A leucine at the very tip of the target's tail rests against both chains of the starting antibody fragment. The target is a Nif11 domain-containing protein from Pseudomonadota, and the rest of the site is mostly helical.

Target: MSVESAKAYINRMRTDEAFRHTVNEGSEDEAASWALLKEHGYEFSMTEFRQAQDEIYAENGITPL

Starting antibody Fv: VH: EVQLVQSGAEVKKPGESLKISCKGSGYTFTKTIIGWVRQMPGKGLEWMGIIYPGDSDTRYSPSFQGQVTISADKSITTAYLQWSSLKASDTAMYYCARDRSLYLAFIAPLWGQGTLVTVSS VL: DIVMTQTPLSSPVTLGQPASISCRSSQSVVIFERIQELSWLQQRPGQPPRLLIYEASNRVSGVPDRFSGSGAGTDFTLKISRVEAEDVGVYYCMQTRESTATFGGGTKVEIK

Every structure and outcome here is computed: a prediction of the interface, not an experiment, decides how each design fares. Each is compared with the template, the best design so far. Numbering is sequential along each chain, and residues without a heavy-chain or light-chain label belong to the target.

The first design changes heavy-chain arginine 59 to alanine in CDR-H2 and light-chain phenylalanine 32 to glutamine in CDR-L1. The arginine hydrogen-bonds to the Pro64 backbone near like-charged Arg50, while the phenylalanine lies against Arg14, Ile56, Tyr57 and Asn60. The calculation disfavors the pair. No reliable complex emerges; losing the ring's broad contact is a plausible cause, though neither replacement is isolated.

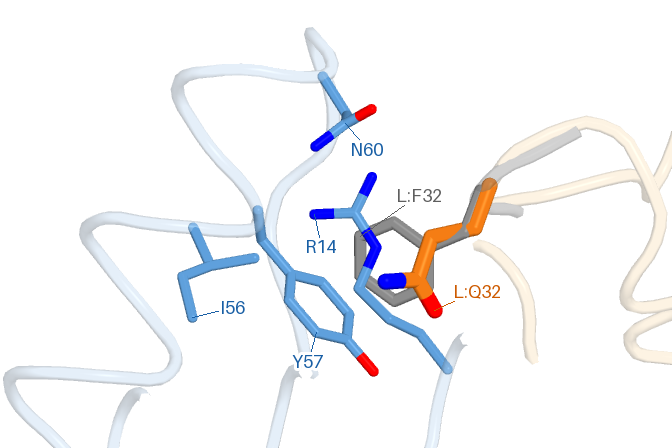
Light-chain phenylalanine 32 (gray) to glutamine (orange), overlaid on the template's pose, with target Arg14, Ile56, Tyr57 and Asn60 in blue. Throughout, dashed lines are the polar contacts of just the one model drawn; only those that persist from model to model count as bonds in the text.

In CDR-H3, heavy-chain serine 101 to leucine enlarges a residue touching Met46. Predicted binding is about the same, so the template stays. The leucine also reaches Phe49 and Arg50, but extra contact brings no evident gain.

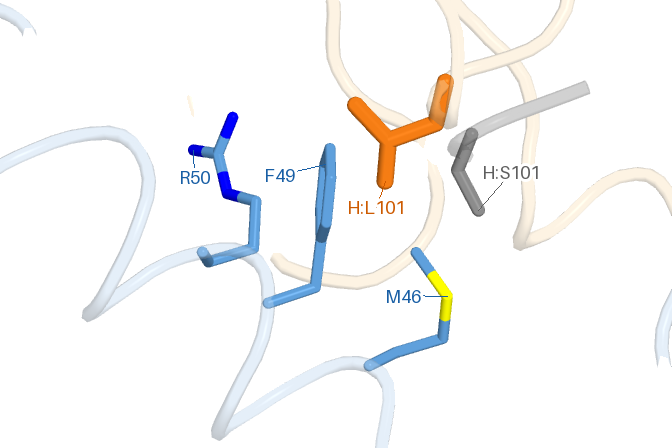
Heavy-chain serine 101 to leucine, with target Met46, Phe49 and Arg50.

Next come heavy-chain threonine 28 to valine in CDR-H1 and heavy-chain arginine 100 to tyrosine in CDR-H3. The threonine grazes Glu30; the arginine hydrogen-bonds to Ser33 and the backbones of Gly26 and Ser27. The calculation has no clear preference, and neither is kept. The pose shifts, with valine against Glu28 and Glu30 and tyrosine against Arg20 and Asn24, perhaps offsetting the lost bonds.

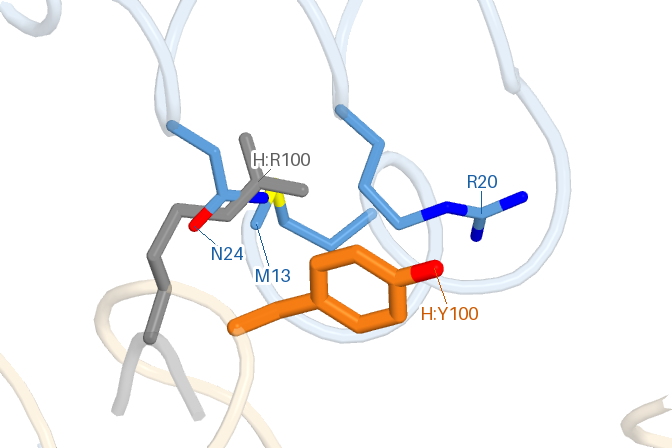
Heavy-chain arginine 100 to tyrosine, the old binder overlaid on the new pose, with target Met13, Arg20 and Asn24.

Heavy-chain tyrosine 103 to glycine removes a CDR-H3 ring from Asn24. With it come light-chain glutamate 98 to glutamine and light-chain alanine 101 to proline, at CDR-L3 positions that brush the target's tail. Predicted binding holds level, and the template stands. None of the new residues makes firm contact, suggesting the ring is dispensable.

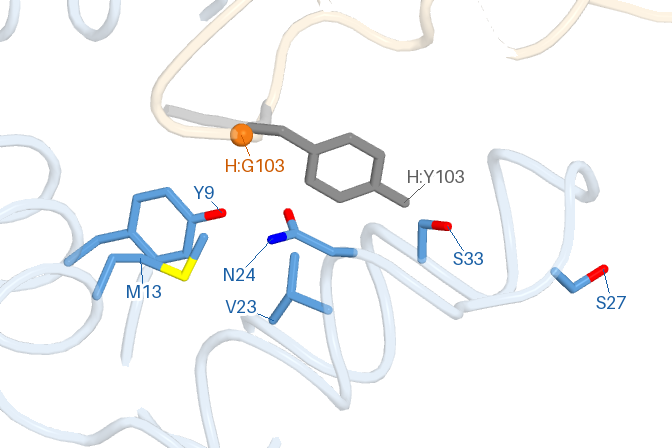
Heavy-chain tyrosine 103 to glycine, with target residues including Tyr9, Met13 and Asn24.

Another design combines heavy-chain serine 101 to leucine, heavy-chain tyrosine 103 to glycine and light-chain glutamate 98 to histidine. The old residues meet Met46, Asn24 and, faintly, Thr63 and Leu65. Favored by the calculation, this becomes the template. The leucine now touches Glu30, the glycine skims Phe49, and the histidine rests on Ile62 and Thr63, bonding to the latter's backbone. A better grip on the tail may help, but the three replacements could be cooperating.

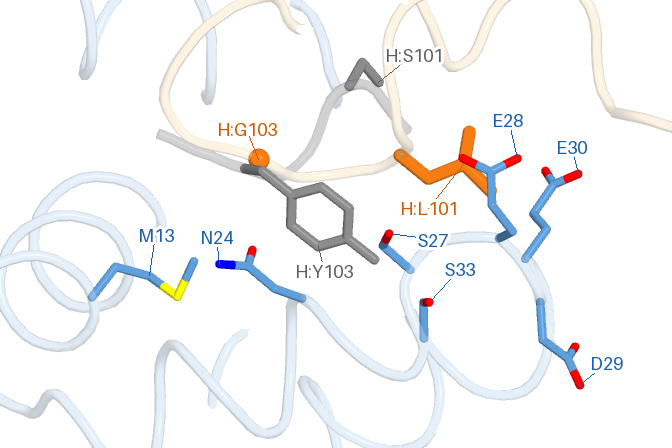
Heavy-chain tyrosine 103 to glycine and serine 101 to leucine, with target residues including Asn24, Ser27 and Glu30.

Light-chain isoleucine 35 to glutamine alters a CDR-L1 contact with Arg20, while light-chain serine 99 to tyrosine alters a CDR-L3 residue bonded backbone to backbone with Thr63. Together they are predicted to weaken binding. Glutamine hydrogen-bonds to Arg20 and tyrosine moves onto Pro64, which may not repay the lost nonpolar contact and backbone bond.

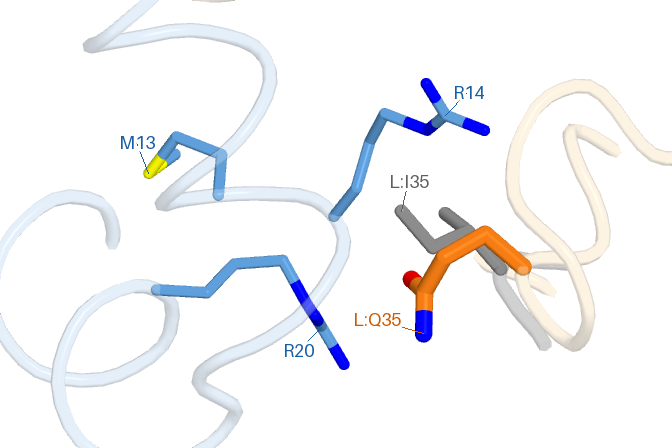
Light-chain isoleucine 35 to glutamine, with target Met13, Arg14 and Arg20.

Heavy-chain aspartate 57 to glutamate lengthens a CDR-H2 salt-bridge partner of Arg50, and light-chain phenylalanine 32 to tyrosine adds a hydroxyl to the ring beside Ile56 and Tyr57. The calculation strongly disfavors this design. With no dependable pose, the cause is uncertain, but even conservative replacements may upset a close fit.

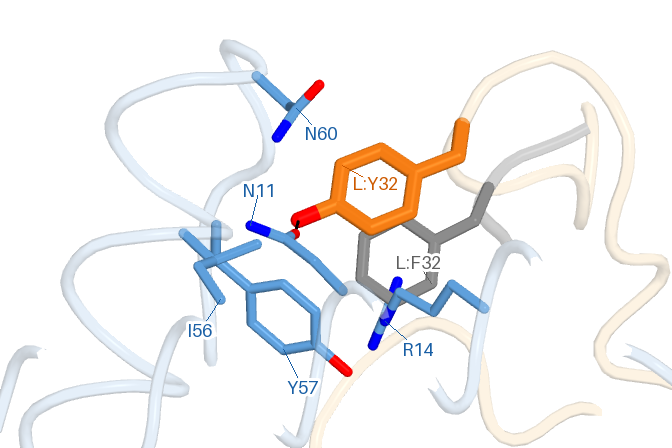
Light-chain phenylalanine 32 to tyrosine, with target Asn11, Arg14, Ile56, Tyr57 and Asn60.

Heavy-chain leucine 104 to valine shortens a CDR-H3 side chain lying against Ile10 and Met13. Binding is predicted to weaken. Valine keeps the backbone hydrogen bonds to Gln53 and Tyr57 and touches Met13 and Tyr57, but misses Ile10, so leucine's reach probably matters.

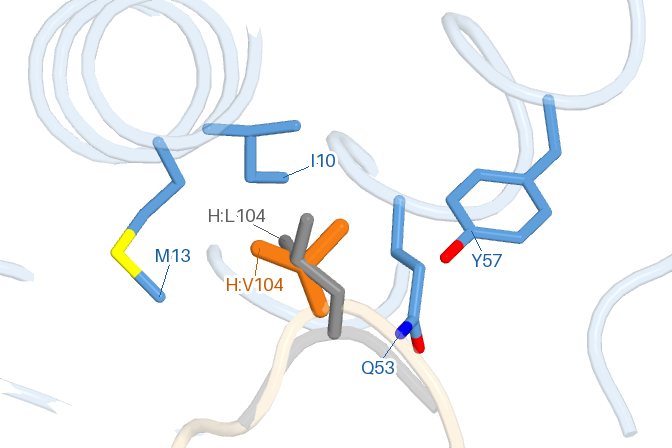
Heavy-chain leucine 104 to valine, with target Ile10, Met13, Gln53 and Tyr57.

Heavy-chain tyrosine 27 to proline, in CDR-H1, is paired with light-chain tyrosine 54 to phenylalanine, in the framework. The first tyrosine grazes Glu30 and the second rests on Asn24. This design is disfavored by the calculation. Both contacts persist, but heavy-chain Thr28 loses its hydrogen bonds to Glu30, possibly because proline reshapes the loop.

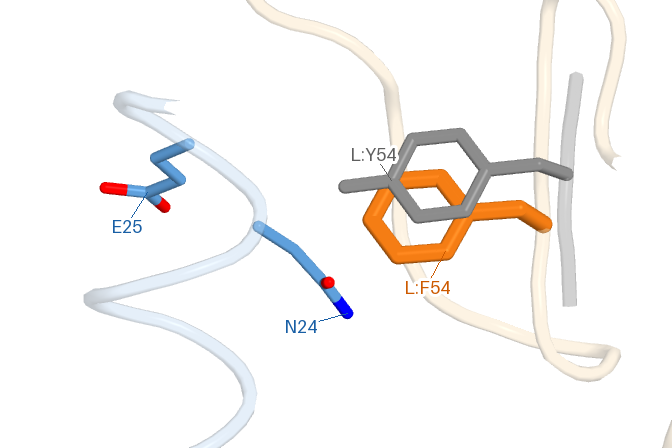
Light-chain tyrosine 54 to phenylalanine, with target Asn24 and Glu25.

Light-chain isoleucine 35 to glutamate puts a negative charge where a nonpolar side chain meets Arg20. It is predicted to weaken binding greatly, and the complex cannot be placed confidently. Taken with the glutamine design, this suggests that the position needs nonpolar contact more than a partner for the arginine's charge.

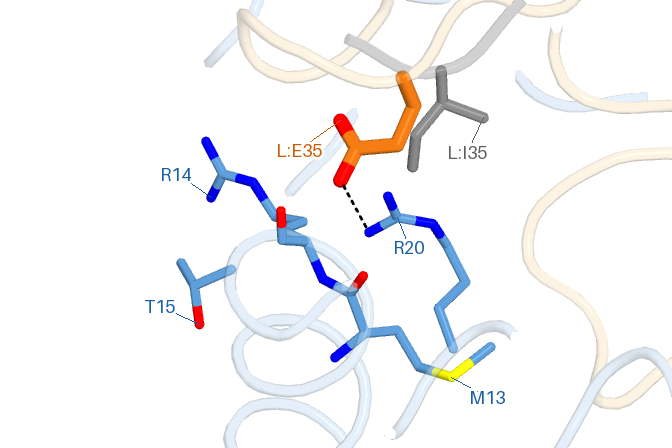
Light-chain isoleucine 35 to glutamate, with target Met13, Arg14, Thr15 and Arg20.

Heavy-chain lysine 31 to asparagine changes a CDR-H1 residue lying along Trp34 and Met46; light-chain threonine 100 to proline changes one in CDR-L3 that brushes Leu65. The calculation favors the pair, and both enter the template. Asparagine hydrogen-bonds to Glu30, proline makes no lasting contact, and light-chain Ser99 loses its backbone bond to Thr63. Either the new bond or a stiffer loop could explain the gain.

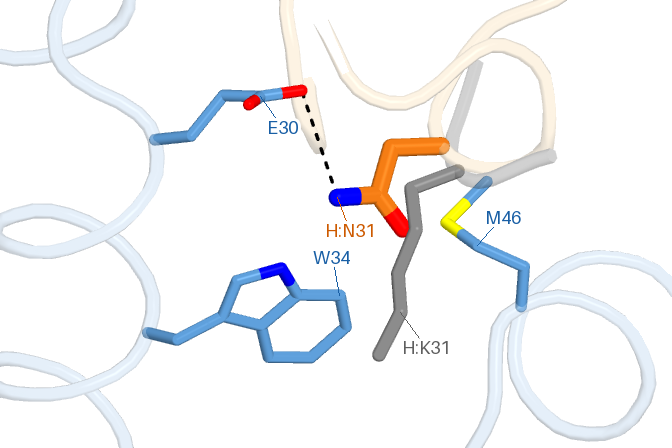
Heavy-chain lysine 31 to asparagine, with target Glu30, Trp34 and Met46.

Heavy-chain tyrosine 52 to histidine, in CDR-H2, comes with heavy-chain arginine 100 to leucine. The tyrosine touches Met46 and Arg50, and the arginine hydrogen-bonds to Asn24. Predicted binding hardly moves, leaving the template unchanged. Histidine bonds to Arg50 while leucine lies against Asn24 and Ser27, apparently an even exchange.

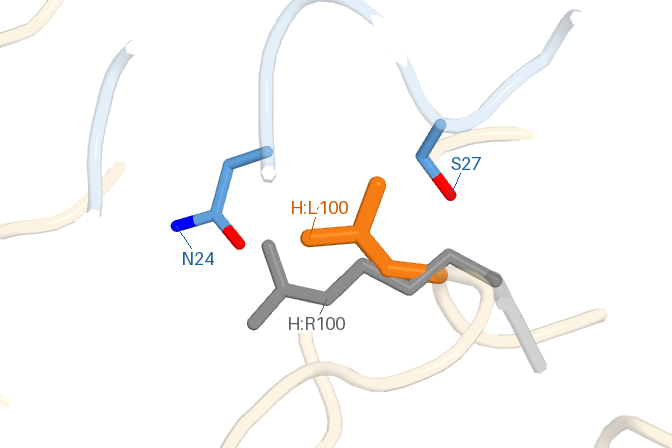
Heavy-chain arginine 100 to leucine, with target Asn24 and Ser27.

Heavy-chain isoleucine 33 to tryptophan enlarges a CDR-H1 residue that only just reaches Arg50. This replacement is predicted to strengthen binding and is carried forward. Tryptophan also merely grazes Arg50, so its own contacts do not explain the result. Heavy-chain Leu102 gains contact with Met46, hinting at an indirect effect.

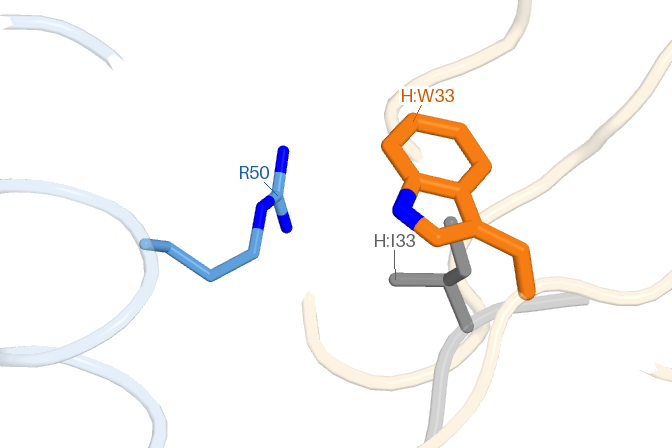
Heavy-chain isoleucine 33 to tryptophan, with target Arg50.

At the base of CDR-H3, heavy-chain arginine 98 to glycine removes a side chain salt-bridged to Glu28. The design is heavily disfavored by the calculation. Glycine has no stable contact with the target. The missing charge pair may contribute, but so may a loosening of the loop.

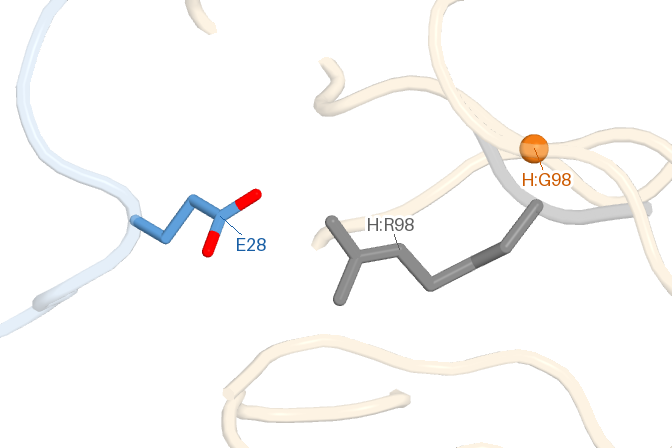
Heavy-chain arginine 98 to glycine, with target Glu28.

Heavy-chain tyrosine 52 to arginine is tried with light-chain phenylalanine 32 to tyrosine. The old heavy-chain ring meets Arg50; the light-chain ring meets Arg14, Ile56, Tyr57, Asn60 and Ile62. The prediction is weaker binding. The new arginine bonds to Gln53 and Asp54, but heavy-chain Asp55 and Asp57 lose their salt bridges to Arg50, and the new tyrosine loses Tyr57. Either disruption could be responsible.

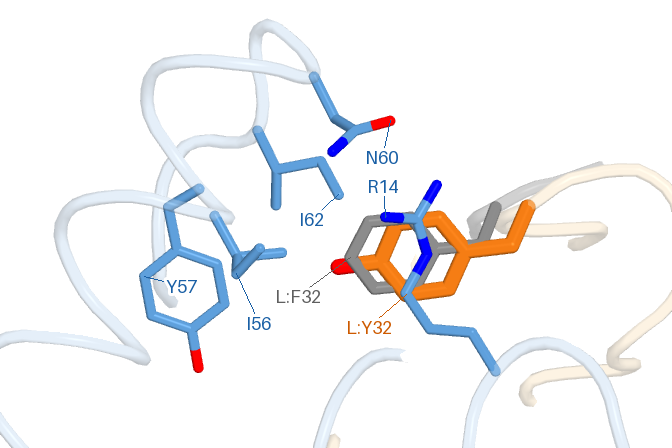
Light-chain phenylalanine 32 to tyrosine, with target Arg14, Ile56, Tyr57, Asn60 and Ile62.

Heavy-chain threonine 32 to tyrosine, in CDR-H1, accompanies light-chain isoleucine 31 to leucine, in CDR-L1. The threonine has no consistent target contact, while the isoleucine touches Tyr57 and Ile62. The calculation favors this design, making it the template. Tyrosine reaches Glu30 and leucine keeps Ile62; the added ring contact may help, though it is not tested alone. Heavy-chain Arg98 loses its salt bridge to Glu28, suggesting that its value extends beyond that bond.

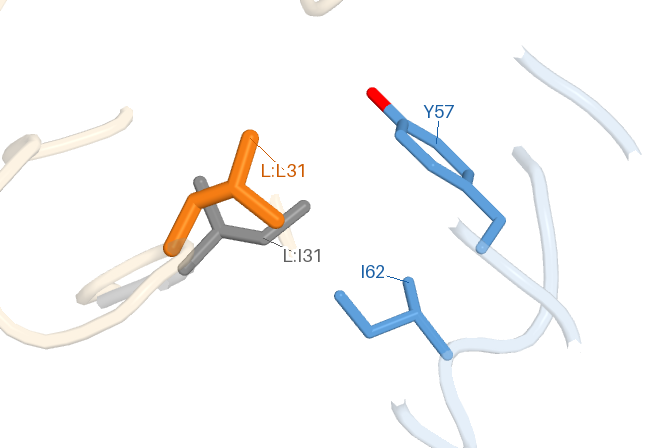
Light-chain isoleucine 31 to leucine, with target Tyr57 and Ile62.

This template is the best overall and is predicted to bind far better than the start. It carries heavy-chain Asn31, Tyr32, Trp33, Leu101 and Gly103, with light-chain Leu31, His98 and Pro100.

Final design: VH: EVQLVQSGAEVKKPGESLKISCKGSGYTFTNYWIGWVRQMPGKGLEWMGIIYPGDSDTRYSPSFQGQVTISADKSITTAYLQWSSLKASDTAMYYCARDRLLGLAFIAPLWGQGTLVTVSS VL: DIVMTQTPLSSPVTLGQPASISCRSSQSVVLFERIQELSWLQQRPGQPPRLLIYEASNRVSGVPDRFSGSGAGTDFTLKISRVEAEDVGVYYCMQTRHSPATFGGGTKVEIK

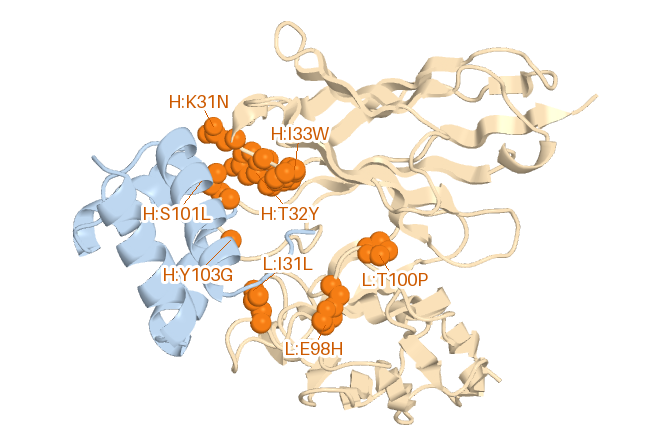
The final complex, with the target pale blue, the binder pale orange and side chains that differ from the start as orange spheres.

For this target, the predictions favor a closely fitted nonpolar center. Heavy-chain Leu102 sits among Tyr9, Trp34, Phe44, Met46 and Phe49, and heavy-chain Leu104 reaches Ile10 and Met13. Light-chain Phe32 lays a plain aromatic ring against Ile56 and Tyr57, while light-chain Ile35 offers Arg20 a nonpolar surface.

Around that center, the favored design pairs Arg50 with the acidic heavy-chain Asp55 and Asp57, gives Glu30 hydrogen bonds from heavy-chain Thr28 and a ring from heavy-chain Tyr32, and cradles Leu65 between both chains. Heavy-chain positions 100, 101 and 103 appear tolerant of varied side chains.

The calculation argues against shortening heavy-chain Leu104, reducing heavy-chain Arg98 to glycine or making light-chain position 35 acidic. Less certainly, because these replacements come in pairs, it also discourages added polarity at light-chain position 32, proline at heavy-chain position 27 and disturbance of the charges around Arg50.